Nanobody designs against a Glomerellales SGNH hydrolase-type esterase domain-containing protein

Target sequence: MHSKVFLLRWAATLWAASATVHAAPAHELPPRQEGADFNILVGGNVSLRIMPLGASITHGEKSSDGNGYRERLLELLVADGNPVDYVGFNPNGTMADPDNEGWPGYRISQVLDKAKISVPVTLPNLVLINAGTNDCAQDFDPDNAGARTLEMLEYIWDTSTRASIVLSTLLPNGKNTTEACVLRVNEQFKQLVEEQQAKSKKVVLVDMHSDQGVLKSDLVDGTHPSDEGYAKMANIWFEGIKDAASRGWLESPQPLPETKRSE

Starting nanobody (VHH): QVQLVESGGGVVQPGRSLRLSCAASGFTFDIGFMGWYRQAPGKQRELVASILLANGITNYADSVKGRFTISRDNSKNTMYLQMNSLKPEDTAVYYCATFVREGRKNQPYWGQGTQVTVSS

Here is the predicted structure of the unmutated complex.
């Protein structure tokens, strides 16, 4: 039976140094390698059906082309050998695959309401979640943002059973009251991911808020990144996806029927 | 080729009704997502109502719940939006959209839009 061989093959191809992911990576630093250019293949070239899930930042607001982080991340993944299909019902930007599930202005539970429409139809094997800044900006029970996020994670795992999740901390915010809330929500997300990983749930945390991540100076209006800030997000997402791959969590996406064409 | 053609827009007074139609061609109207989106001047496009073609499950934006009803007739490859109790804030270009699965990709297709104007 070759299914276990496939998993071992995935694990064996995932040697990377990843200094940009602030959750503990699944690997220690790779052993000393011959050749400086060895690249780690994400999930052994598994096809990625990715749902970018969140609010205005996911949608690409304030980027020059509307693509936000999504085009850069697609380029990184394709260069690493992974076919990518973005899914979601709020397409935006100039890129060829503009699909995303970013809903500007939405709080965590409102984002979940949209995911309840799109996840069962699109069945992503990878979901990238950045949601909760609006809970802070709207002062919507931020001390329970982690609980609302857990509900969203559970829905995704129950509905798209091959899905792995990369959860992002919230970006820095230029408004002091919002930033104070962001920090409290980010602590909830850190605790949430630690608890879910202890239960062997397929979620990785990436830290967009770290000193190595998106800085306040990368924000064009105190909330939304510049193009450079979005590029930093793309690199951080990529490292989180490599972390999930190194844990053996990336499975091929569930088959979807093709649309029947008629003429 | 996939084509979507909206019709039924117009100018109406507040409190009145309009029914929009979206005639679809180039694909079989049996599975997938279809939605009505709208975009007012200076605003971002928003999803107003959606329907899953296989099982008829619908969803509505909070701003239109109870006033708008999405439906479809799969035998005519047509989706509808019944808009009752129209308000000035409903003024927008209305687009129908679908996402066609082509190999490994969901490809969005849009109609050209129909103007709805609710004069105050």
């Amino acid at each position: 039976m070759h299914s276990k061989v496939f998993l071992l093959r995935w694990a064996a191809t995932l040697w990377a140094a990843s200094a940009t992911v602030h959750a503990a990576p699944a690997h220690e630093l790779p052993p000393r390698q011959e050749g400086a250019d060895f690249n780690i293949l994400v999930g052994g070239n598994v096809s990625l059906r990715i749902m970018p899930l969140g609010a205005s930042i996911t949608h690409g607001e304030k980027s020059s082309d509307g693509n936000g982080y999504r085009e850069r991340l697609l380029e990184l993944l394709v260069a690493d050998g992974n076919p990518v299909d973005y899914v979601g019902f709020n397409p935006n930007g100039t890129m060829a695959d503009p699909d995303n599930e970013g809903w500007p202005g939405y709080r965590i539970s409102q984002v979940l309401d949209k995911a309840k429409i799109s996840v069962p139809v699109t069945l992503p094997n990878l979901v990238l979640i950045n949601a909760g800044t609006n809970d802070c900006a709207q002062d919507f029970d931020p001390d329970n943002a982690g609980a609302r996020t857990l509900e969203m994670l559970e829905y995704i795992w129950d509905t798209s059973t091959r899905a792995s999740i990369v959860l992002s901390t919230l970006l820095p915010n230029g408004k002091n009251t919002t930033e104070a809330c962001v920090l409290r929500v980010n602590e909830q997300f850190k605790q949430l991911v630690e608890e879910q990983q202890a239960k062997s749930k397929k979620v990785v945390l990436v830290d967009m808020h770290s000193d190595q991540g998106v800085l306040k100076s990368d924000l064009v209006d105190g909330t939304h990144p510049s193009d450079e800030g979005y590029a930093k997000m793309a690199n951080i997402w990529f490292e989180g996806i490599k972390d999930a791959a190194s844990r053996g969590w990336l499975e091929s996406p569930q088959p979807l029927p093709e649309t029947k064409r008629s003429e | 080729q996939v084509q979507l053609v909206e019709s039924g827009g117009g100018v109406v007074q507040p409190g009145r009704s309009l029914r929009l139609s979206c005639a679809a061609s180039g694909f079989t109207f049996d599975i997938g997502f279809m939605g009505w989106y709208r975009q007012a001047p200076g605003k971002q496009r928003e999803l107003v109502a959606s329907i899953l073609l296989a099982n008829g499950i619908t969803n509505y934006a909070d701003s239109v719940k109870g006033r708008f009803t999405i439906s479809r007739d799969n035998s005519k490859n047509t989706m509808y939006l019944q808009m009752n109790s129209l308000k000035p804030e409903d003024t927008a270009v209305y687009y129908c959209a679908t996402f066609v699965r082509e190999g490994r990709k969901n490809q969005p297709y849009w109609g050209q839009g129909t103007q709805v104007t609710v004069s105050s």

The site on this esterase domain-containing protein is mostly loops. One stretch of the target presents Phe89, Pro91, Pro98 and Asp99, and another runs from Leu256 to the end of the chain shown. The target's strands add Arg49 and Asp85, and its helical residues Ile117 and Val121 offer a nonpolar surface. In the starting binder, CDR1 lies along the terminal stretch, CDR2 meets the helical surface, and CDR3 reaches both loop regions, with framework residues also taking part.

All structures and outcomes here are computed rather than measured, so every binding effect is a prediction. Numbering is sequential along each chain, with no antibody scheme. Each design is made from the best so far, called the incumbent.

Against the starting design, the Arg104Gln variant wins on predicted affinity. This CDR3 residue only grazes target Asp85, whether it is arginine or glutamine. The mutation removes a positive charge and shortens the side chain, but the contacts do not explain the gain. Gln104 is carried forward.

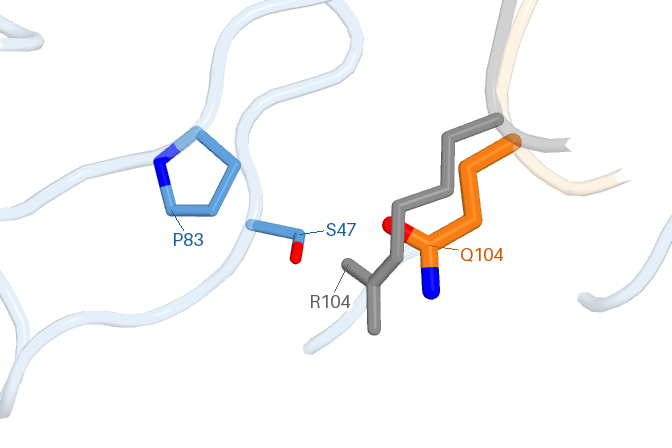
Binder mutation Arg104Gln near target Ser47 and Pro83, with the old side chain in gray, the new one in orange and target residues in blue. The close-ups each come from a single predicted structure, whose polar contacts are dashed; the description keeps to bonds found in a majority of the models.

Next is Phe33Trp, and the predicted call is that it sharply reduces binding. Binder Phe33, in CDR1, rests against target Phe89 and Ile117. With tryptophan there is no reliable model of the complex, so no new contacts can be read. The larger ring may not fit between those nonpolar side chains. The incumbent stays.

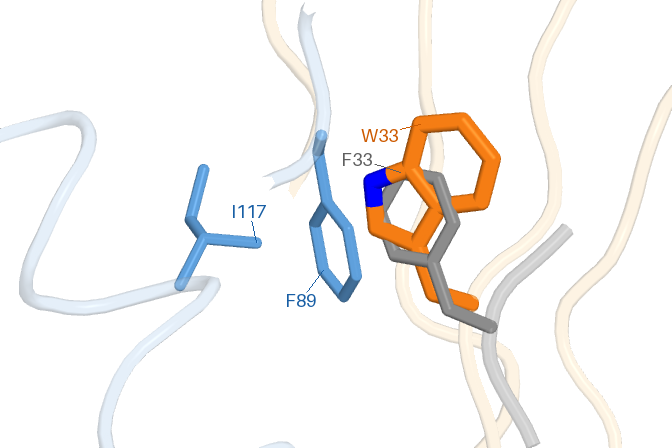
Binder mutation Phe33Trp with target Phe89 and Ile117.

The binder with Leu52Val and Asn106Arg is expected to bind far less avidly than the incumbent. Before the change, Leu52 in CDR2 touches target Val121, and Asn106 in CDR3 hydrogen bonds through its backbone to target Asp85. The variant cannot be placed on the target with confidence. Valine might fall short of its partner, or arginine might crowd the loop, but this design cannot separate the two. Neither is kept.

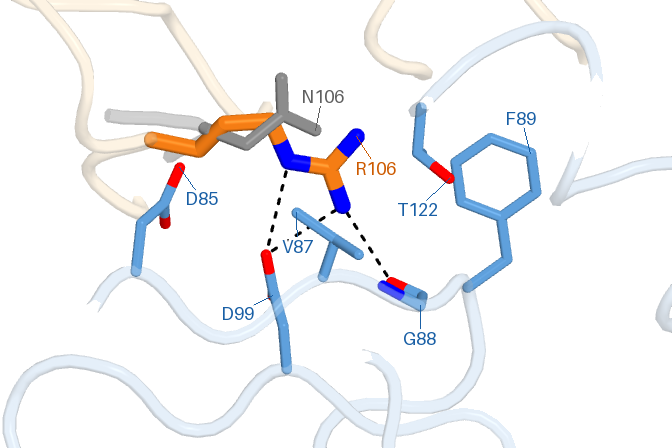
Binder mutation Asn106Arg among target Asp85, Val87, Phe89, Asp99 and Thr122.

Taken on its own, Asp30Pro appears to strongly disfavor modeled binding. Binder Asp30, in CDR1, forms a salt bridge with target Lys260, and the proline variant yields no dependable binding geometry. Proline removes the charge, lacks a backbone NH and restricts the loop's shape. Any of these could matter beside binder residues 26 to 28, whose backbone hydrogen bonds to the target's terminal stretch. Asp30 stays.

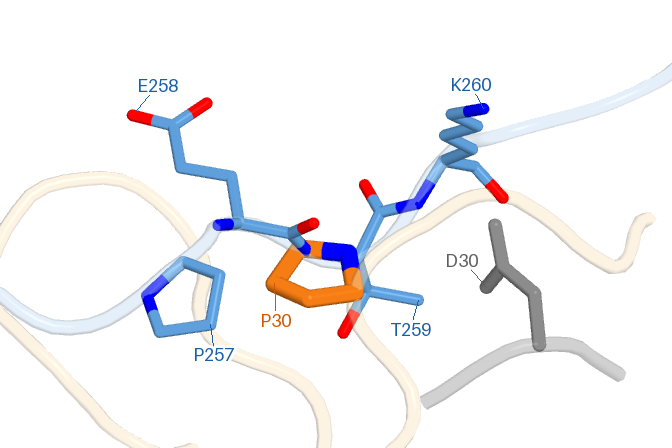
Binder mutation Asp30Pro, overlaid on the earlier design's pose, beside target Pro257, Glu258, Thr259 and Lys260.

Applied to the incumbent, Phe33Leu heavily disfavors predicted binding. The model no longer settles on a pose, so whether leucine reaches target Phe89 and Ile117 as phenylalanine does is unknown. Since both a larger aromatic and a smaller aliphatic residue fare badly, this position probably depends on the size and flat shape of the phenyl ring as well as its hydrophobicity. The binder keeps Phe33.

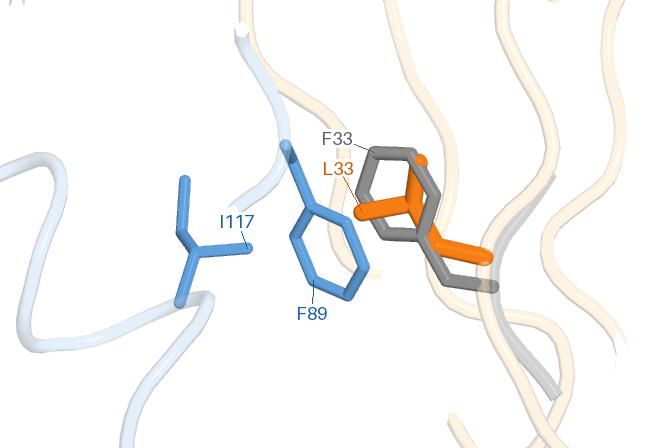
Binder mutation Phe33Leu with target Phe89 and Ile117.

Against the incumbent, the variant with Gln104Trp and Gln107Glu roughly ties on computed affinity. Both mutations are in CDR3. Where glutamine only skims target Asp85, tryptophan lies against target Pro83, Val84 and Asp85. Binder residue 107 goes from brushing target Ala96 to having no consistent partner. Elsewhere, binder Gly26 loses a backbone hydrogen bond to target Arg261, and binder Lys105 leaves target Asp85. The gains and losses may cancel, and neither mutation is kept.

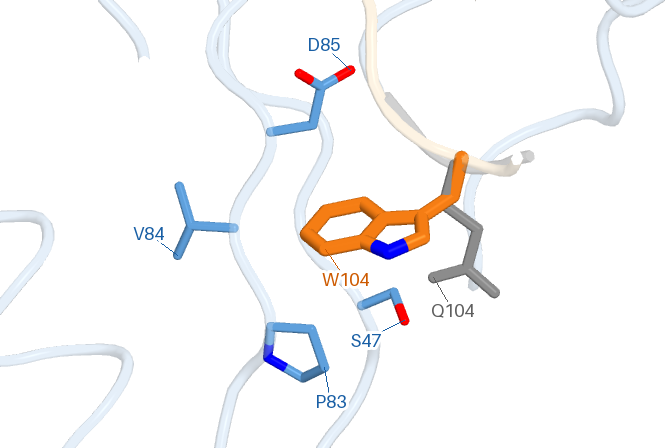
Binder mutation Gln104Trp with target Ser47, Pro83, Val84 and Asp85.

For Phe33Val together with Phe99Ala, the predicted call is much reduced binding. In the incumbent, both rings touch target Phe89, and Phe99 in CDR3 also meets target Pro91 and Asp99. The variant has no trustworthy placement. Removing both rings plausibly hollows out the interface, though the share due to each is unknown. The incumbent is unchanged.

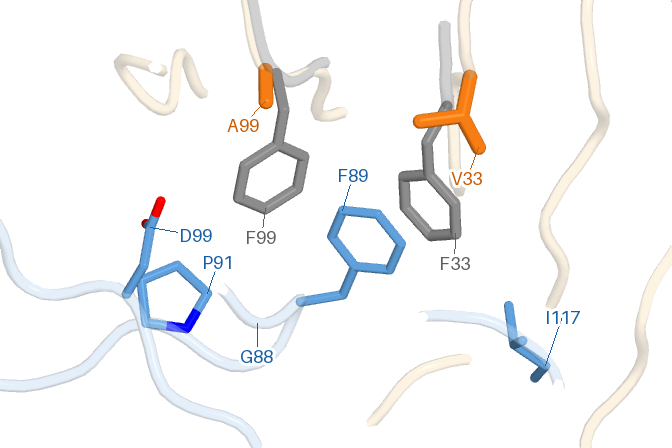
Binder mutations Phe99Ala and Phe33Val, overlaid on the earlier design's pose, with target Phe89, Pro91, Asp99 and Ile117.

The binder with Ile31Thr and Pro108Arg is predicted to bind more avidly than the incumbent. In CDR3, Arg108 retains proline's contacts with target Pro91 and Pro98. It adds salt bridges to target Asp97 and Asp99 and a hydrogen bond to the backbone of target Ala96. In CDR1, Thr31 gives up isoleucine's contact with target Pro257.

Other contacts shift as well: binder Leu52 reaches target Ile117 and binder Asn59 hydrogen bonds to target Lys114, while binder Gln44 leaves target Pro104. A long, positive side chain suits this acidic loop and is the likelier source of the gain, but neither mutation is tested alone. Both are carried forward.

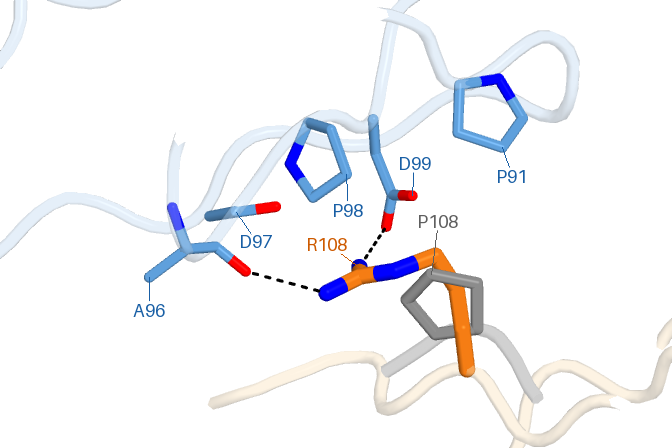
Binder mutation Pro108Arg with target Pro91, Ala96, Asp97, Pro98 and Asp99.

Taken together, Phe99Val and Arg101Trp appear to greatly disfavor computed binding. Binder Val99 holds none of the phenyl ring's contacts. Further along CDR3, Trp101 preserves the backbone hydrogen bonds to target Thr259 and touches target Thr122 and Leu256, but lacks arginine's salt bridge to target Asp85. Binder Phe33 also separates from target Ile117, and binder Arg108 from target Ala96 and Asp97. The disturbance seems to spread across the site, though it cannot be assigned to one mutation. Both are dropped.

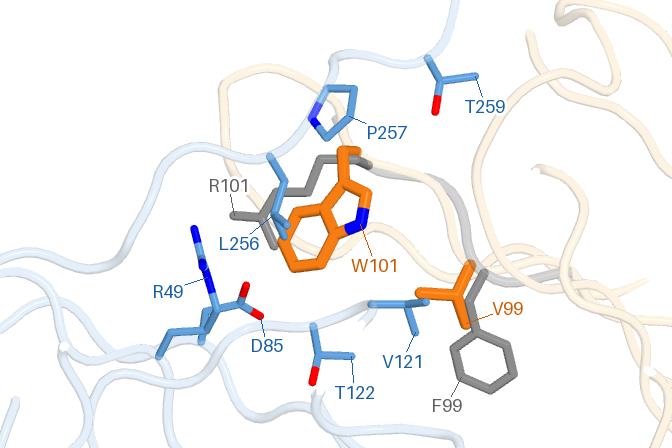
Binder mutations Arg101Trp and Phe99Val with target Arg49, Asp85, Thr122, Leu256 and Thr259.

Applied to the incumbent, Phe99Val with Gly103Phe strongly disfavors predicted binding. Valine again finds no lasting contact. Phe103 in CDR3 makes only the backbone hydrogen bond to target Glu258 that glycine already makes. Once more, binder Phe33 loses target Ile117 and binder Arg108 loses target Ala96. The repeated pattern points toward the shared Phe99Val, although replacing a flexible glycine could carry its own cost. The incumbent stands.

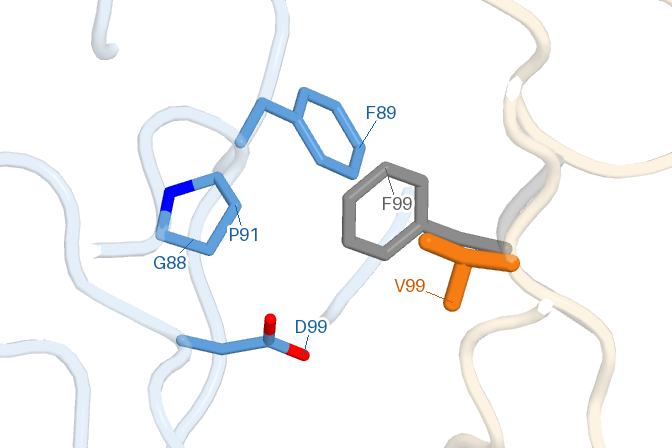
Binder mutation Phe99Val with target Gly88, Phe89, Pro91 and Asp99.

Against the incumbent, the Asn59Glu variant comes out about level on predicted affinity. Asn59 in CDR2 hydrogen bonds to target Lys114 and touches target Ile117. Glutamate forms a salt bridge with the lysine but loses the isoleucine contact. That loss, along with the cost of stripping water from a charged group, may offset the new attraction. The binder keeps Asn59.

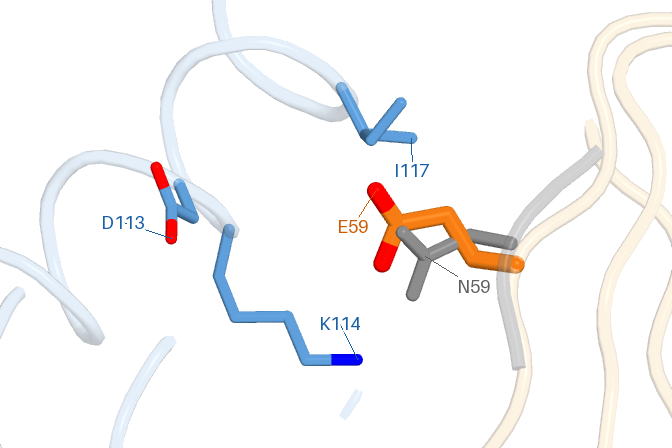
Binder mutation Asn59Glu with target Asp113, Lys114 and Ile117.

Next is Phe99Leu, with a predicted call of far weaker binding. Leucine still touches target Phe89 but misses target Pro91 and Asp99. Binder Phe33 again loses target Ile117, and binder Arg101 shifts from target Asp85 and Arg49 toward target Val121. This design isolates binder position 99 and shows that even a hydrophobic replacement is costly in the model. The ring probably both spans the target loop and keeps neighboring contacts aligned, which also fits the alanine and valine designs. Phe99 stays.

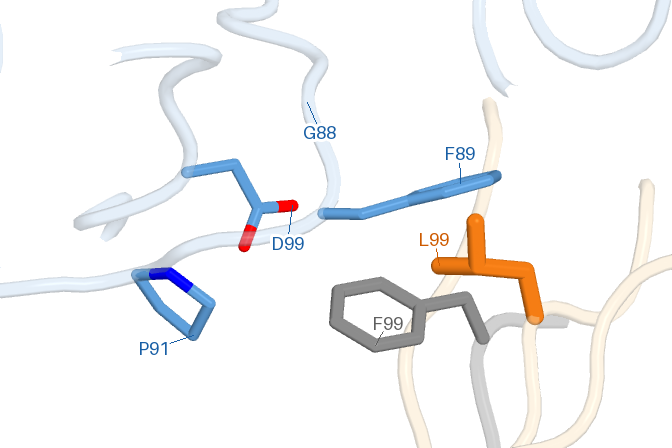
Binder mutation Phe99Leu with target Gly88, Phe89, Pro91 and Asp99.

The binder with Leu52Ile and Glu102Arg is expected to bind about as avidly as the incumbent. Ile52 in CDR2 keeps target Val121 but loses target Ile117. In CDR3, Arg102 replaces a salt bridge to target Arg261 with a close contact between like charges. Meanwhile, new hydrogen bonds link binder Gln104 to target Glu258 and binder Asn106 to target Asp99, and these may compensate. Neither mutation is adopted.

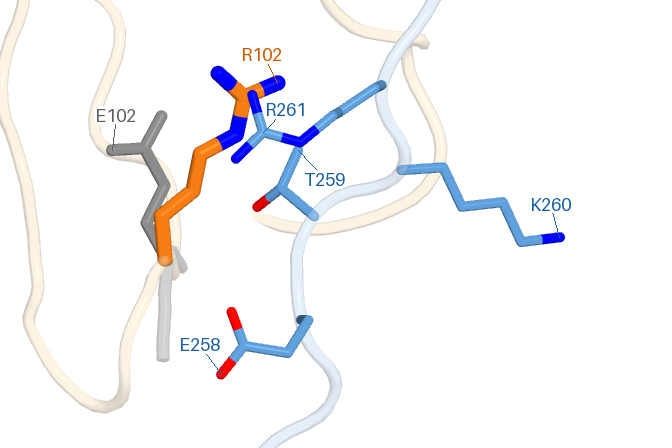
Binder mutation Glu102Arg with target Glu258, Thr259, Lys260 and Arg261.

Taken on its own, Arg101Tyr appears to favor modeled binding. Binder Arg101 has mixed surroundings, forming a salt bridge with target Asp85 while sitting close to the positive target Arg49. Tyrosine gives up the bridge and hydrogen bonds to that arginine instead. It still lies against target Leu256 and Glu258 and keeps the backbone hydrogen bonds to target Thr259. Nearby, binder Thr31 takes over the contact with target Pro257. Replacing repulsion with a hydrogen bond seems to be worth more than the lost bridge. Tyr101 is carried forward.

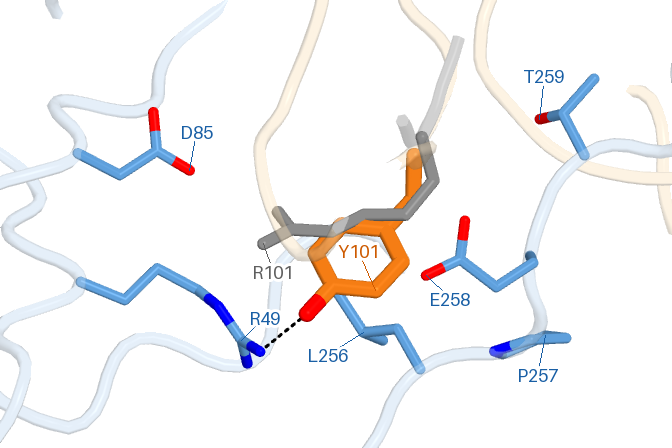
Binder mutation Arg101Tyr with target Arg49, Asp85, Leu256, Pro257, Glu258 and Thr259.

The best design overall combines Ile31Thr, Arg101Tyr, Arg104Gln and Pro108Arg. Its predicted binding is far better than that of the starting design, and its interface is modeled with confidence.

Final sequence: QVQLVESGGGVVQPGRSLRLSCAASGFTFDTGFMGWYRQAPGKQRELVASILLANGITNYADSVKGRFTISRDNSKNTMYLQMNSLKPEDTAVYYCATFVYEGQKNQRYWGQGTQVTVSS

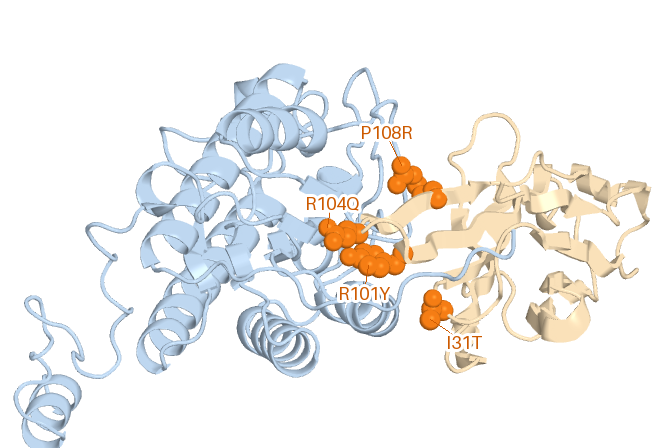
The whole final complex, with the target in pale blue, the binder in pale orange and side chains that differ from the start as orange spheres.

The predictions favor a binder with phenylalanine at both 33 and 99, gathered around target Phe89. They favor tyrosine at binder position 101, where a neutral hydrogen-bonding side chain suits target Arg49. Arginine at binder position 108 matches target Asp97 and Asp99, though its benefit is seen only alongside Ile31Thr. Glutamine is preferred to arginine at binder position 104, for no clear structural reason. The favored design also retains backbone hydrogen bonds from CDR1 and CDR3 to the target's terminal stretch, supported by framework contacts from binder Tyr37, Leu47 and Trp110 on the other loops.

The predictions argue against resizing either phenylalanine, putting proline in place of binder Asp30, or combining Leu52Val with Asn106Arg. The other changes tried at binder positions 59, 102, 104 and 107 are tolerated but bring no predicted gain in the designs that carry them. On this target, an added salt bridge or a larger contact surface is best judged together with the nearby charges and the contacts it displaces.